Target: Solute-binding protein family 3/N-terminal domain-containing protein, from Pseudoalteromonas.

Target sequence: MIGVTLKQFKYISLFLLLSLFSNLSASANNLTLSVGEWPPYMGSDLPNNGAIAEIITEAFADIGYQVSFEFYPWARAMEQAQLGRVDGTGLWLKTESRDSEFYFSEPVLEEKHVFFYNKTKKPNLDSFEALKSYSYVGLEDFSYGVDLDNIIRAKQINMYRVSNDEQAFGMLLKNRVSIYPQEMAVGYYLLREHFSEQDMKSIGHIEQPFMRKNSHIILSKSDKNNADILKMFDEALLRMKQSGRYDQLLAKVIKF

Starting minibinder: MSYRDRLVRLTEELMEENSDSGLSALEALAQIQRLAEAVYAQMSPEERDEEDDRYERLSRGRRD

Here is the predicted structure of the unmutated complex.
Amino acid sequence: MIGVTLKQFKYISLFLLLSLFSNLSASANNLTLSVGEWPPYMGSDLPNNGAIAEIITEAFADIGYQVSFEFYPWARAMEQAQLGRVDGTGLWLKTESRDSEFYFSEPVLEEKHVFFYNKTKKPNLDSFEALKSYSYVGLEDFSYGVDLDNIIRAKQINMYRVSNDEQAFGMLLKNRVSIYPQEMAVGYYLLREHFSEQDMKSIGHIEQPFMRKNSHIILSKSDKNNADILKMFDEALLRMKQSGRYDQLLAKVIKF
Amino acid sequence: MSYRDRLVRLTEELMEENSDSGLSALEALAQIQRLAEAVYAQMSPEERDEEDDRYERLSRGRRD
Repeated sequence: MIGVTLKQFKYISLFLLLSLFSNLSASANNLTLSVGEWPPYMGSDLPNNGAIAEIITEAFADIGYQVSFEFYPWARAMEQAQLGRVDGTGLWLKTESRDSEFYFSEPVLEEKHVFFYNKTKKPNLDSFEALKSYSYVGLEDFSYGVDLDNIIRAKQINMYRVSNDEQAFGMLLKNRVSIYPQEMAVGYYLLREHFSEQDMKSIGHIEQPFMRKNSHIILSKSDKNNADILKMFDEALLRMKQSGRYDQLLAKVIKF
Repeated sequence: MSYRDRLVRLTEELMEENSDSGLSALEALAQIQRLAEAVYAQMSPEERDEEDDRYERLSRGRRD
């Protein structure tokens, strides 16, 4: 064996012991959330997994928890949490059936659904009749909320349906339709990903959202400690909102 | 009559009643939203869950 002195042996032994304590400490407060792809908010290939993933991570870190994200198709993400294979999931709207199975955080995101338009032909929405006088594009098999969906079902407006956001924005850019409803940050993300800077700059949104929805993270009720964990998370999230940190992180992905 | 069909008929009536009301398009949508929320609150828990699941499945590209 190498000729170490008794004094050097003591330092080697102490180093090994400290390494063991470091490793044990690192695993004490871990949570795993199953999640889906929803850029720019959540994404496996996004910086810090997206703006909302970053907010969730910072809020948990503030209360001494390290969160990990496992990405699945959305229905499978919910299934993993329901089967207890992960601690929880997000982002989800609050429903009665989910409220029976999960503890809900305070909202981590207020979704703002807006009407996108071509700036060369901005719609005038100052009257009720104006709602019916414009043409709309939407995605096939897509819901735009109970209010807009009911107007469409009542045949008060007509919505052309296309397969994806790129096609919808393409119709908007060519003035083939007047309005495309979409979540504000999602719409601008898709414009940045698929269109030139000039094309993106020609698109705007009506400032007042036509619909708002709150999205949550949720933790399984099968572990009753999760209620207290989420209470601490909610307090950390509130501190982030009060300090301006929440808005700072979210601003990275919303239109300036 | 299903809750969805009921909502469509009430929406038609509301839009006809408000056709010359002086409301903006977004104010009119807000009224339809309040109507829909009131009807939603009167649904059974099963009907509410079905509607919420439909919205989420159909609103974020979350088809499996």

Every structure and every effect on binding described here comes from computation, not from experiment.

## Step 1: S24Y

The S24Y variant is predicted to engage the target less strongly than the starting design, which remains the reference. Binder S24, in the loop before helix 2, rests against target D126. With tyrosine there, the complex cannot be modelled confidently. The ring may be too bulky for this spot, but no reliable contacts are available to confirm that.

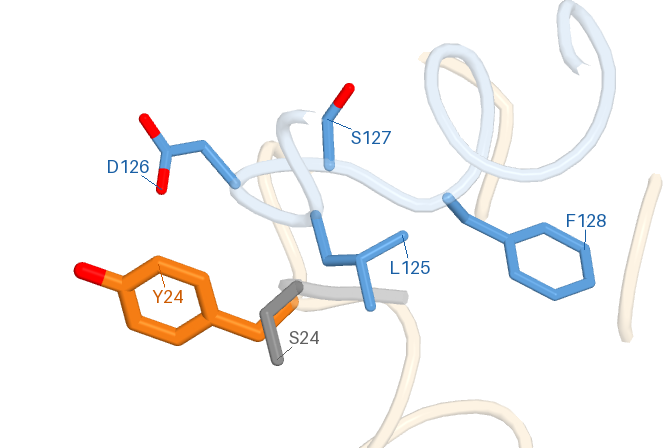
S24Y beside target L125, D126, S127 and F128, with the old side chain gray, the new one orange and the target's residues blue. Dashes in these pictures mark polar contacts in a single prediction; the discussion ignores those that don't recur across predictions.

## Step 2: L23V+Y55W

With L23V+Y55W included, the binder is expected to track the reference closely. Binder loop position 23 hydrogen-bonds to target F128 backbone to backbone, which valine does just as leucine does. On helix 3, tryptophan keeps the tyrosine's packing against target L93, M211 and K213, losing only G145. The larger ring finds no new partner, and neither mutation is kept.

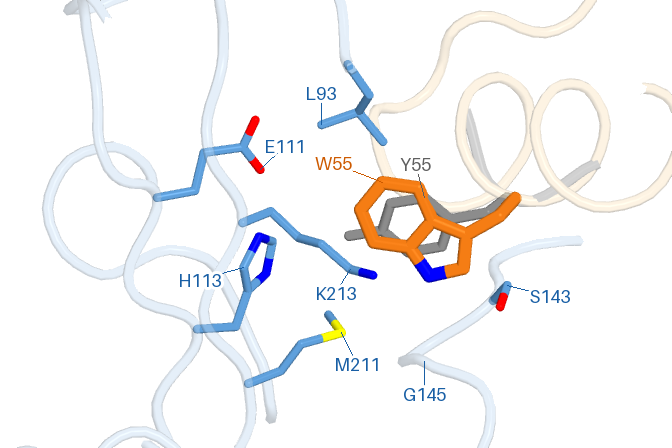
Y55W among target L93, G145, M211 and K213.

## Step 3: L7P+R48Q+E56D+L58K

Engineered into the reference, L7P+R48Q+E56D+L58K loosens predicted binding. No dependable pose emerges, so only the old contacts offer clues. Binder L7 touches target N150 from helix 1, which a proline could distort. Binder R48 and E56 form salt bridges with target E96 and R98, and binder L58 lies against target F142 and S143. Any of the four mutations could be responsible, and all are dropped.

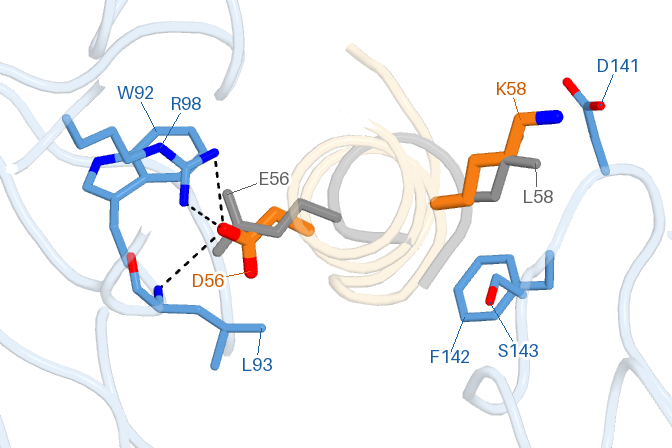
E56D and L58K near target W92, L93, R98, F142 and S143.

## Step 4: L23K+R48L

Once L23K+R48L is in the sequence, predicted affinity is lower. Lysine keeps the backbone bond to target F128, but leucine cannot replace the arginine's salt bridge to target E96 and makes no lasting contact. Elsewhere, binder D5 loses its salt bridge to target R153, while binder D52 gains one to target K213. Losing the E96 pairing is a plausible cause, though this pair does not isolate it. The reference stands.

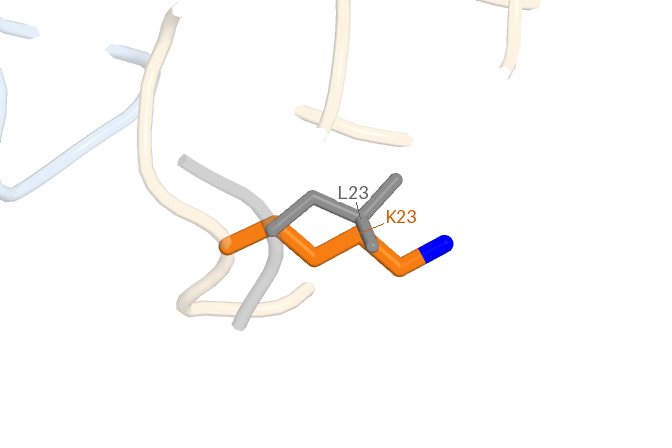
L23K, with no target residue close enough to be drawn.

## Step 5: D52T

The D52T variant is modelled as engaging the target more strongly than the reference. On helix 3, the aspartate touches only target T95, whereas threonine also reaches target L93. A neutral side chain with a methyl group probably suits that leucine better than a carboxylate does. Nearby, binder D49 shifts its packing from target S97 to T95 and E96. This design becomes the reference.

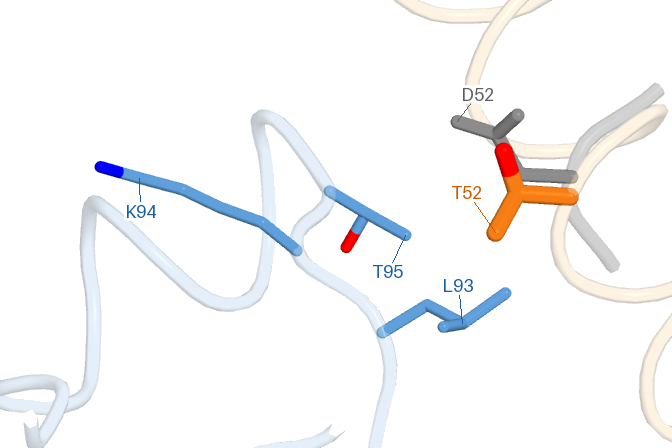
D52T next to target L93, K94 and T95.

## Step 6: E12D+E56R+R62K+D64L

Carrying E12D+E56R+R62K+D64L, the binder is predicted to underperform the reference by a wide margin. Its pose is too uncertain to read. In the reference, binder E12, R62 and D64 touch target A154, W74 and P73 respectively, R62 only lightly. Binder E56 does more: it packs against target W92 and L93, bonds to the L93 backbone and pairs with R98. Reversing its charge beside that arginine is the leading suspect, although unproven. The set is discarded.

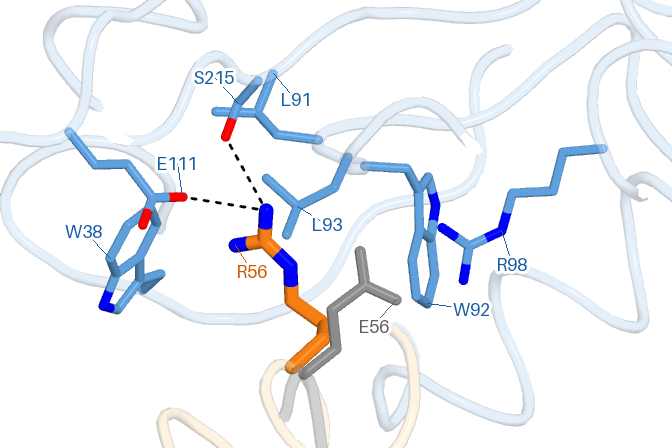
E56R near target W92, L93 and R98.

## Step 7: Y55D

Introduced into the reference, Y55D tightens computed binding. The tyrosine lies against target L93, G145, M211 and K213 and hydrogen-bonds to H113. Aspartate trades all this for a salt bridge with target K213 and a hydrogen bond to S143, while binder R60 gains packing on target L93. Since tryptophan brought no evident benefit in step 2, the site appears to value a charge partner for the lysine over aromatic bulk. Y55D joins D52T in the reference.

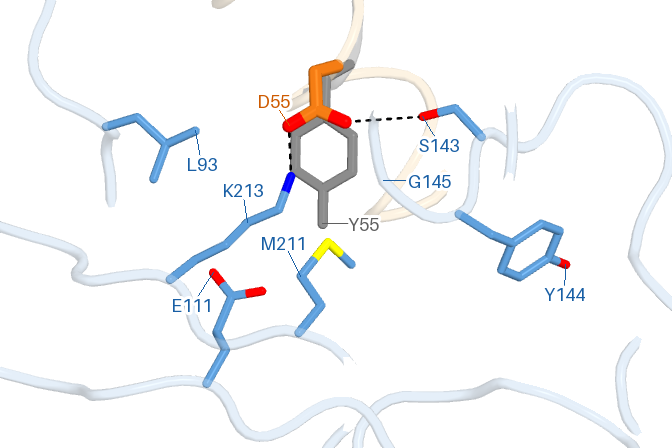
Y55D among target L93, S143, G145, M211 and K213.

## Step 8: L26M+D49G

With L26M+D49G in place, predicted affinity is much lower. On helix 2, methionine meets the same target residues as leucine: F115, Q208 and F210. On helix 3, the aspartate packs against target T95 and E96 and hydrogen-bonds to the E96 backbone and to S97, whereas glycine only grazes S97. That loss, along with glycine's weak helix propensity, makes D49G the likelier cause. Neither is retained.

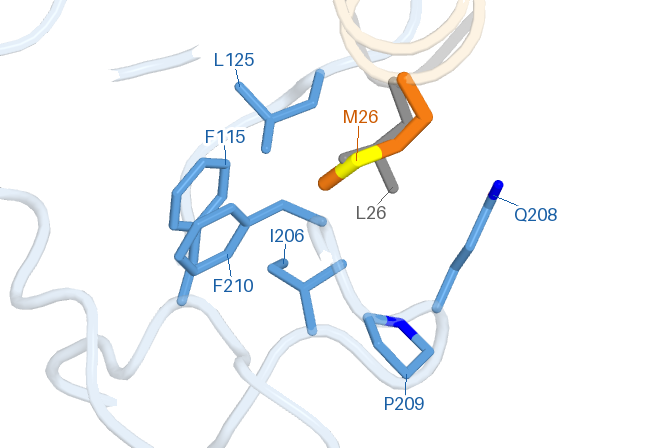
L26M facing target F115, Q208 and F210.

## Step 9: L29F

The L29F variant is expected to hold the target less strongly than the reference. On helix 2, phenylalanine keeps the leucine's contacts with target F115, L131 and D147 and adds L148, I151 and F210. However, binder L26 comes away from target F115, and binder A25 loses its backbone bond to target S127. In this background, the ring may gain its contacts by displacing its neighbours. The reference is unchanged.

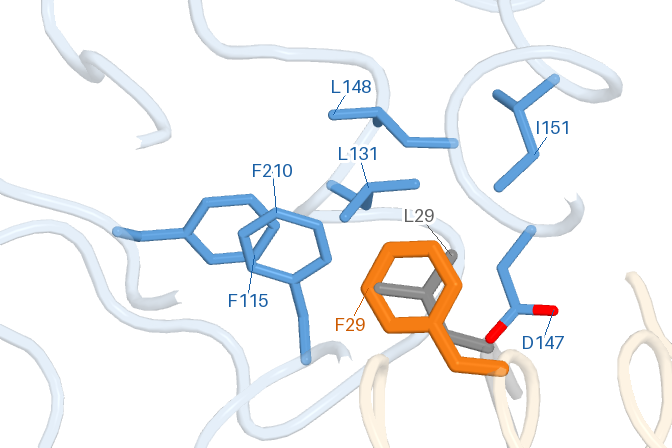
L29F surrounded by target F115, L131, D147, L148, I151 and F210.

## Step 10: P45R

As long as P45R is included, the binder is predicted to fall short of the reference. Both proline and arginine touch target E96 from the start of helix 3, and no salt bridge forms despite the opposite charges. The contacts do not explain the decline. Proline stays.

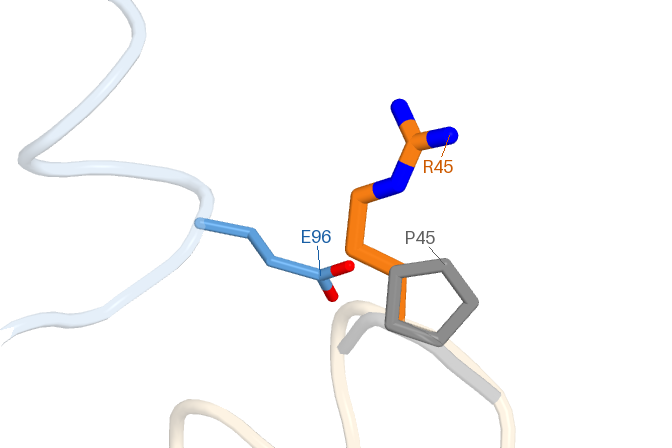
P45R beside target E96.

## Step 11: P45I

Built into the reference, P45I loosens modelled binding sharply. Isoleucine still touches target E96, but contacts further along helix 3 give way. Binder D49 stops packing on target E96, binder L58 loses its backbone bond to target S143, and binder R60 leaves target L93. With both a charged and a hydrophobic replacement faring worse, proline's rigidity may be what positions this helix. It is retained.

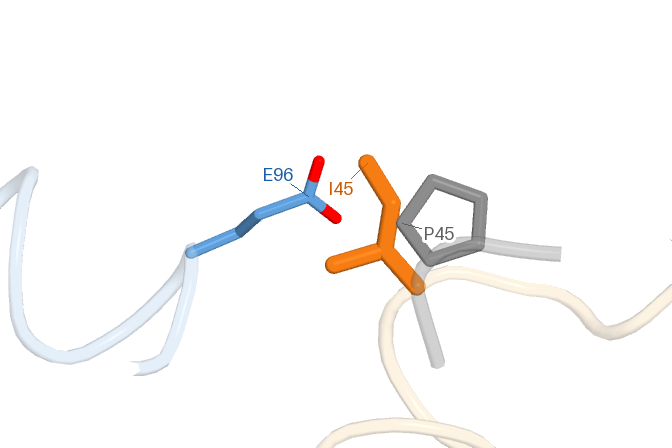
P45I beside target E96.

## Step 12: Y3F+L7I+L26F+L29F

Once Y3F+L7I+L26F+L29F is in the sequence, computed affinity is higher. Helix 1 changes little: binder position 3 has no stable contact either way, and position 7 still touches target N150. On helix 2, F26 keeps target F115, Q208 and F210 and extends to L125, I206 and P209, while F29 adds target I151 and F210.

L29F alone was unfavorable, so its effect seems to depend on context, or the other mutations outweigh it. Binder position 26 now holds on to target F115, suggesting that the two rings share this hydrophobic patch well, though no single mutation can be credited. All four enter the reference.

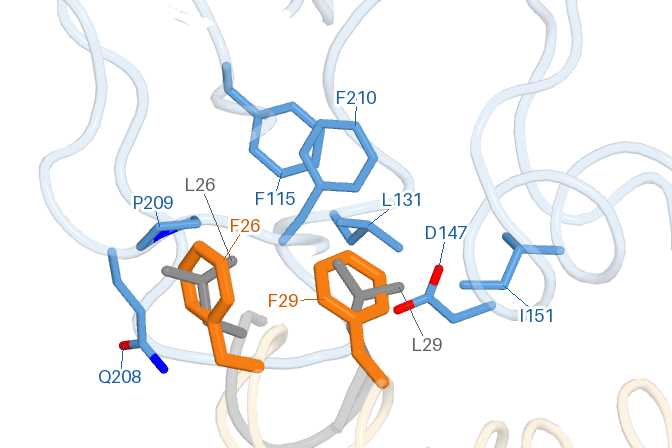
L26F and L29F against target F115, L131, I151, Q208, P209 and F210.

## Step 13: D20G+L23M

The D20G+L23M variant is predicted to engage the target more strongly than the reference. Both positions lie in the loop between helices 1 and 2. The aspartate has no lasting contact, while glycine hydrogen-bonds through its backbone to target E129, perhaps helped by added flexibility and the removal of a negative charge. Methionine keeps the backbone bond to target F128 and also packs against that residue. Binder Q33 gains a bond to the backbone of target F210. Either mutation or both may contribute, and both are carried forward.

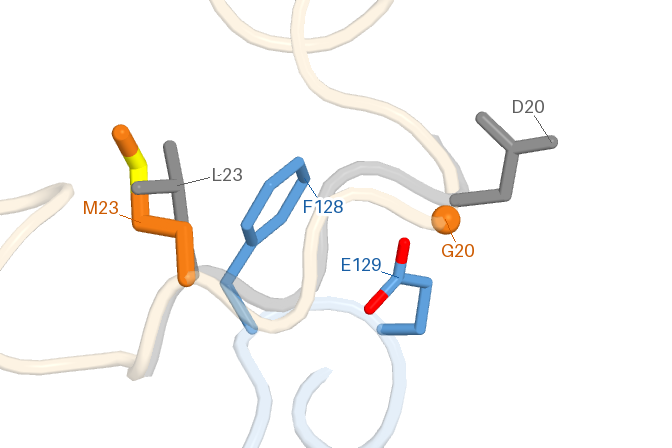
D20G and L23M beside target F128 and E129.

## Step 14: D53Q

With D53Q included, the binder is expected to stay level with the reference. On helix 3, the aspartate's salt bridge with target R98 becomes simple packing by glutamine, amid small rearrangements elsewhere. This bridge seems dispensable, possibly because binder E56 also pairs with R98. The reference keeps D53.

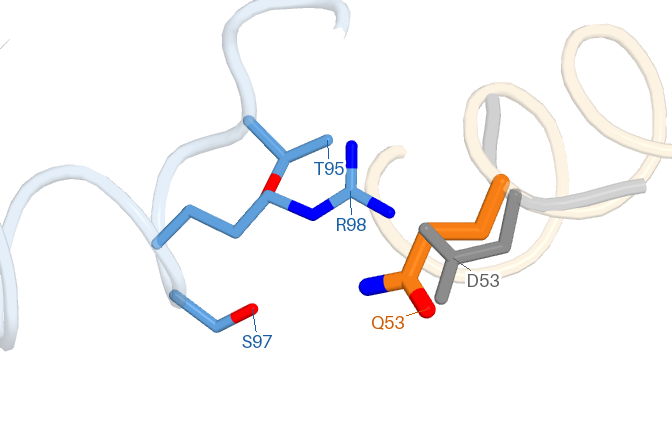
D53Q near target T95, S97 and R98.

## Step 15: R60L

Placed in the reference, R60L greatly weakens predicted binding. Near the end of helix 3, the arginine packs against target W38 and L93, hydrogen-bonds to S215 and the L91 backbone, and forms a salt bridge with E111. Leucine manages only a backbone bond to target W38 and packing on W74. The site evidently calls for a long side chain with a charged, hydrogen-bonding tip, so R60 stays.

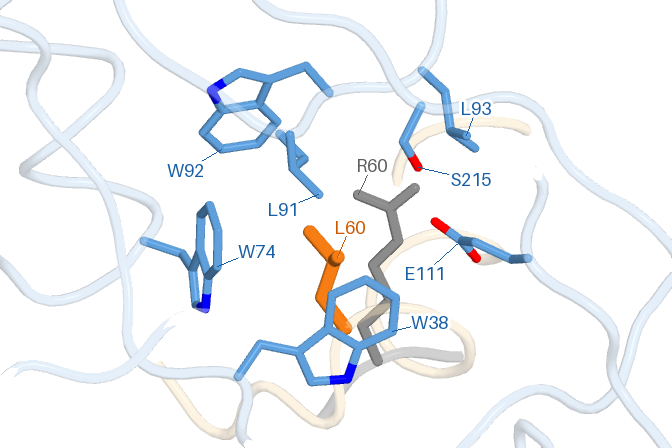
R60L among target W38, W74, L91, L93, E111 and S215.

## Step 16: M23H+R62S

After M23H+R62S is introduced, modelled affinity is far lower. Histidine preserves the backbone bond to target F128 but not the methionine's packing. In the binder's tail, the arginine lies against target W74 and bonds to the L91 backbone, and serine does neither. Binder S59 also loses a hydrogen bond to target K213. Both mutations remove contacts, so their shares cannot be separated. Both are dropped.

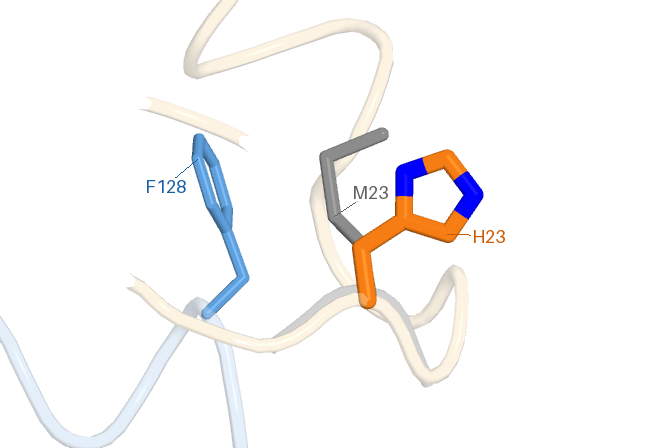
M23H beside target F128.

## Step 17: R48Y

The R48Y variant is predicted to engage the target much less strongly than the reference. The salt bridge to target E96 disappears, and tyrosine finds no stable partner. Binder P45 and D49 also lose packing on target E96 and T95 respectively. Together with step 4, this suggests that the arginine's charge anchors the early part of helix 3. R48 is kept.

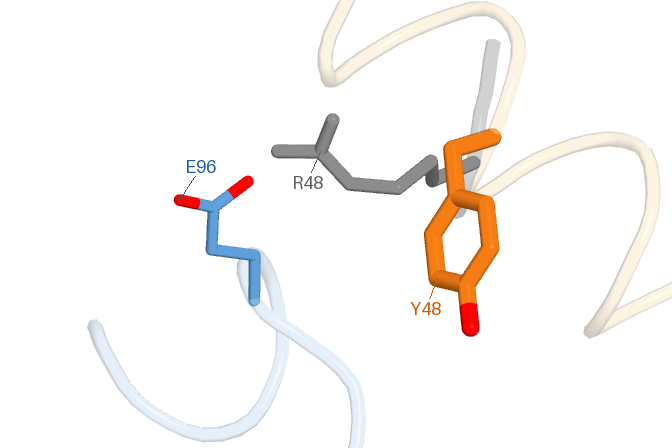
R48Y near target E96.

## What the predictions favor

The best design is the reference from step 13, carrying Y3F+L7I+D20G+L23M+L26F+L29F+D52T+Y55D. It has a confidently modelled interface and is predicted to bind far better than the start.

Final sequence: MSFRDRIVRLTEELMEENSGSGMSAFEAFAQIQRLAEAVYAQMSPEERDEETDRDERLSRGRRD

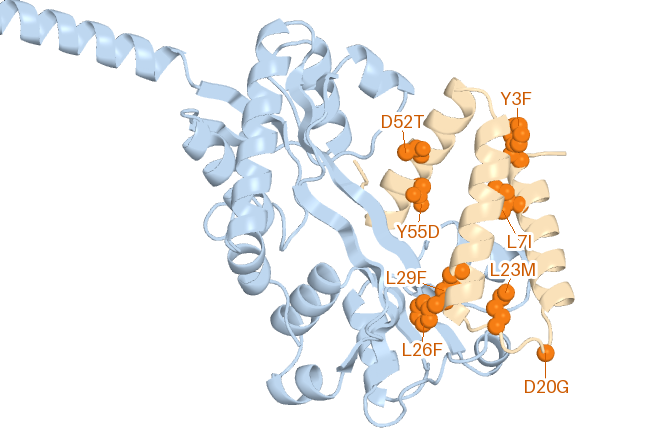
The final complex, with the target pale blue, the binder pale orange and the side chains that differ from the start shown as orange spheres.

On binder helix 2, the predictions favor hydrophobic packing against target F115, L125, L131, I151 and F210. Phenylalanines at 26 and 29 do well in the combination tested, but F29 alone does not. In the preceding loop, they favor G20 with M23, facing target E129 and F128, and serine over tyrosine at 24.

On helix 3, they favor matched charges: binder R48 for target E96, binder D55 for target K213, and binder R60 for target E111 and its hydrogen-bonding neighbours. Proline is preferred at 45 and threonine at 52, while 53 tolerates neutral glutamine. Binder D49, E56, L58 and R62 also look worth preserving, although they were changed only alongside other positions.

The changes to avoid are replacing R48 or R60 with hydrophobic or aromatic residues, removing P45, and adding bulk that pushes neighbouring residues off the target.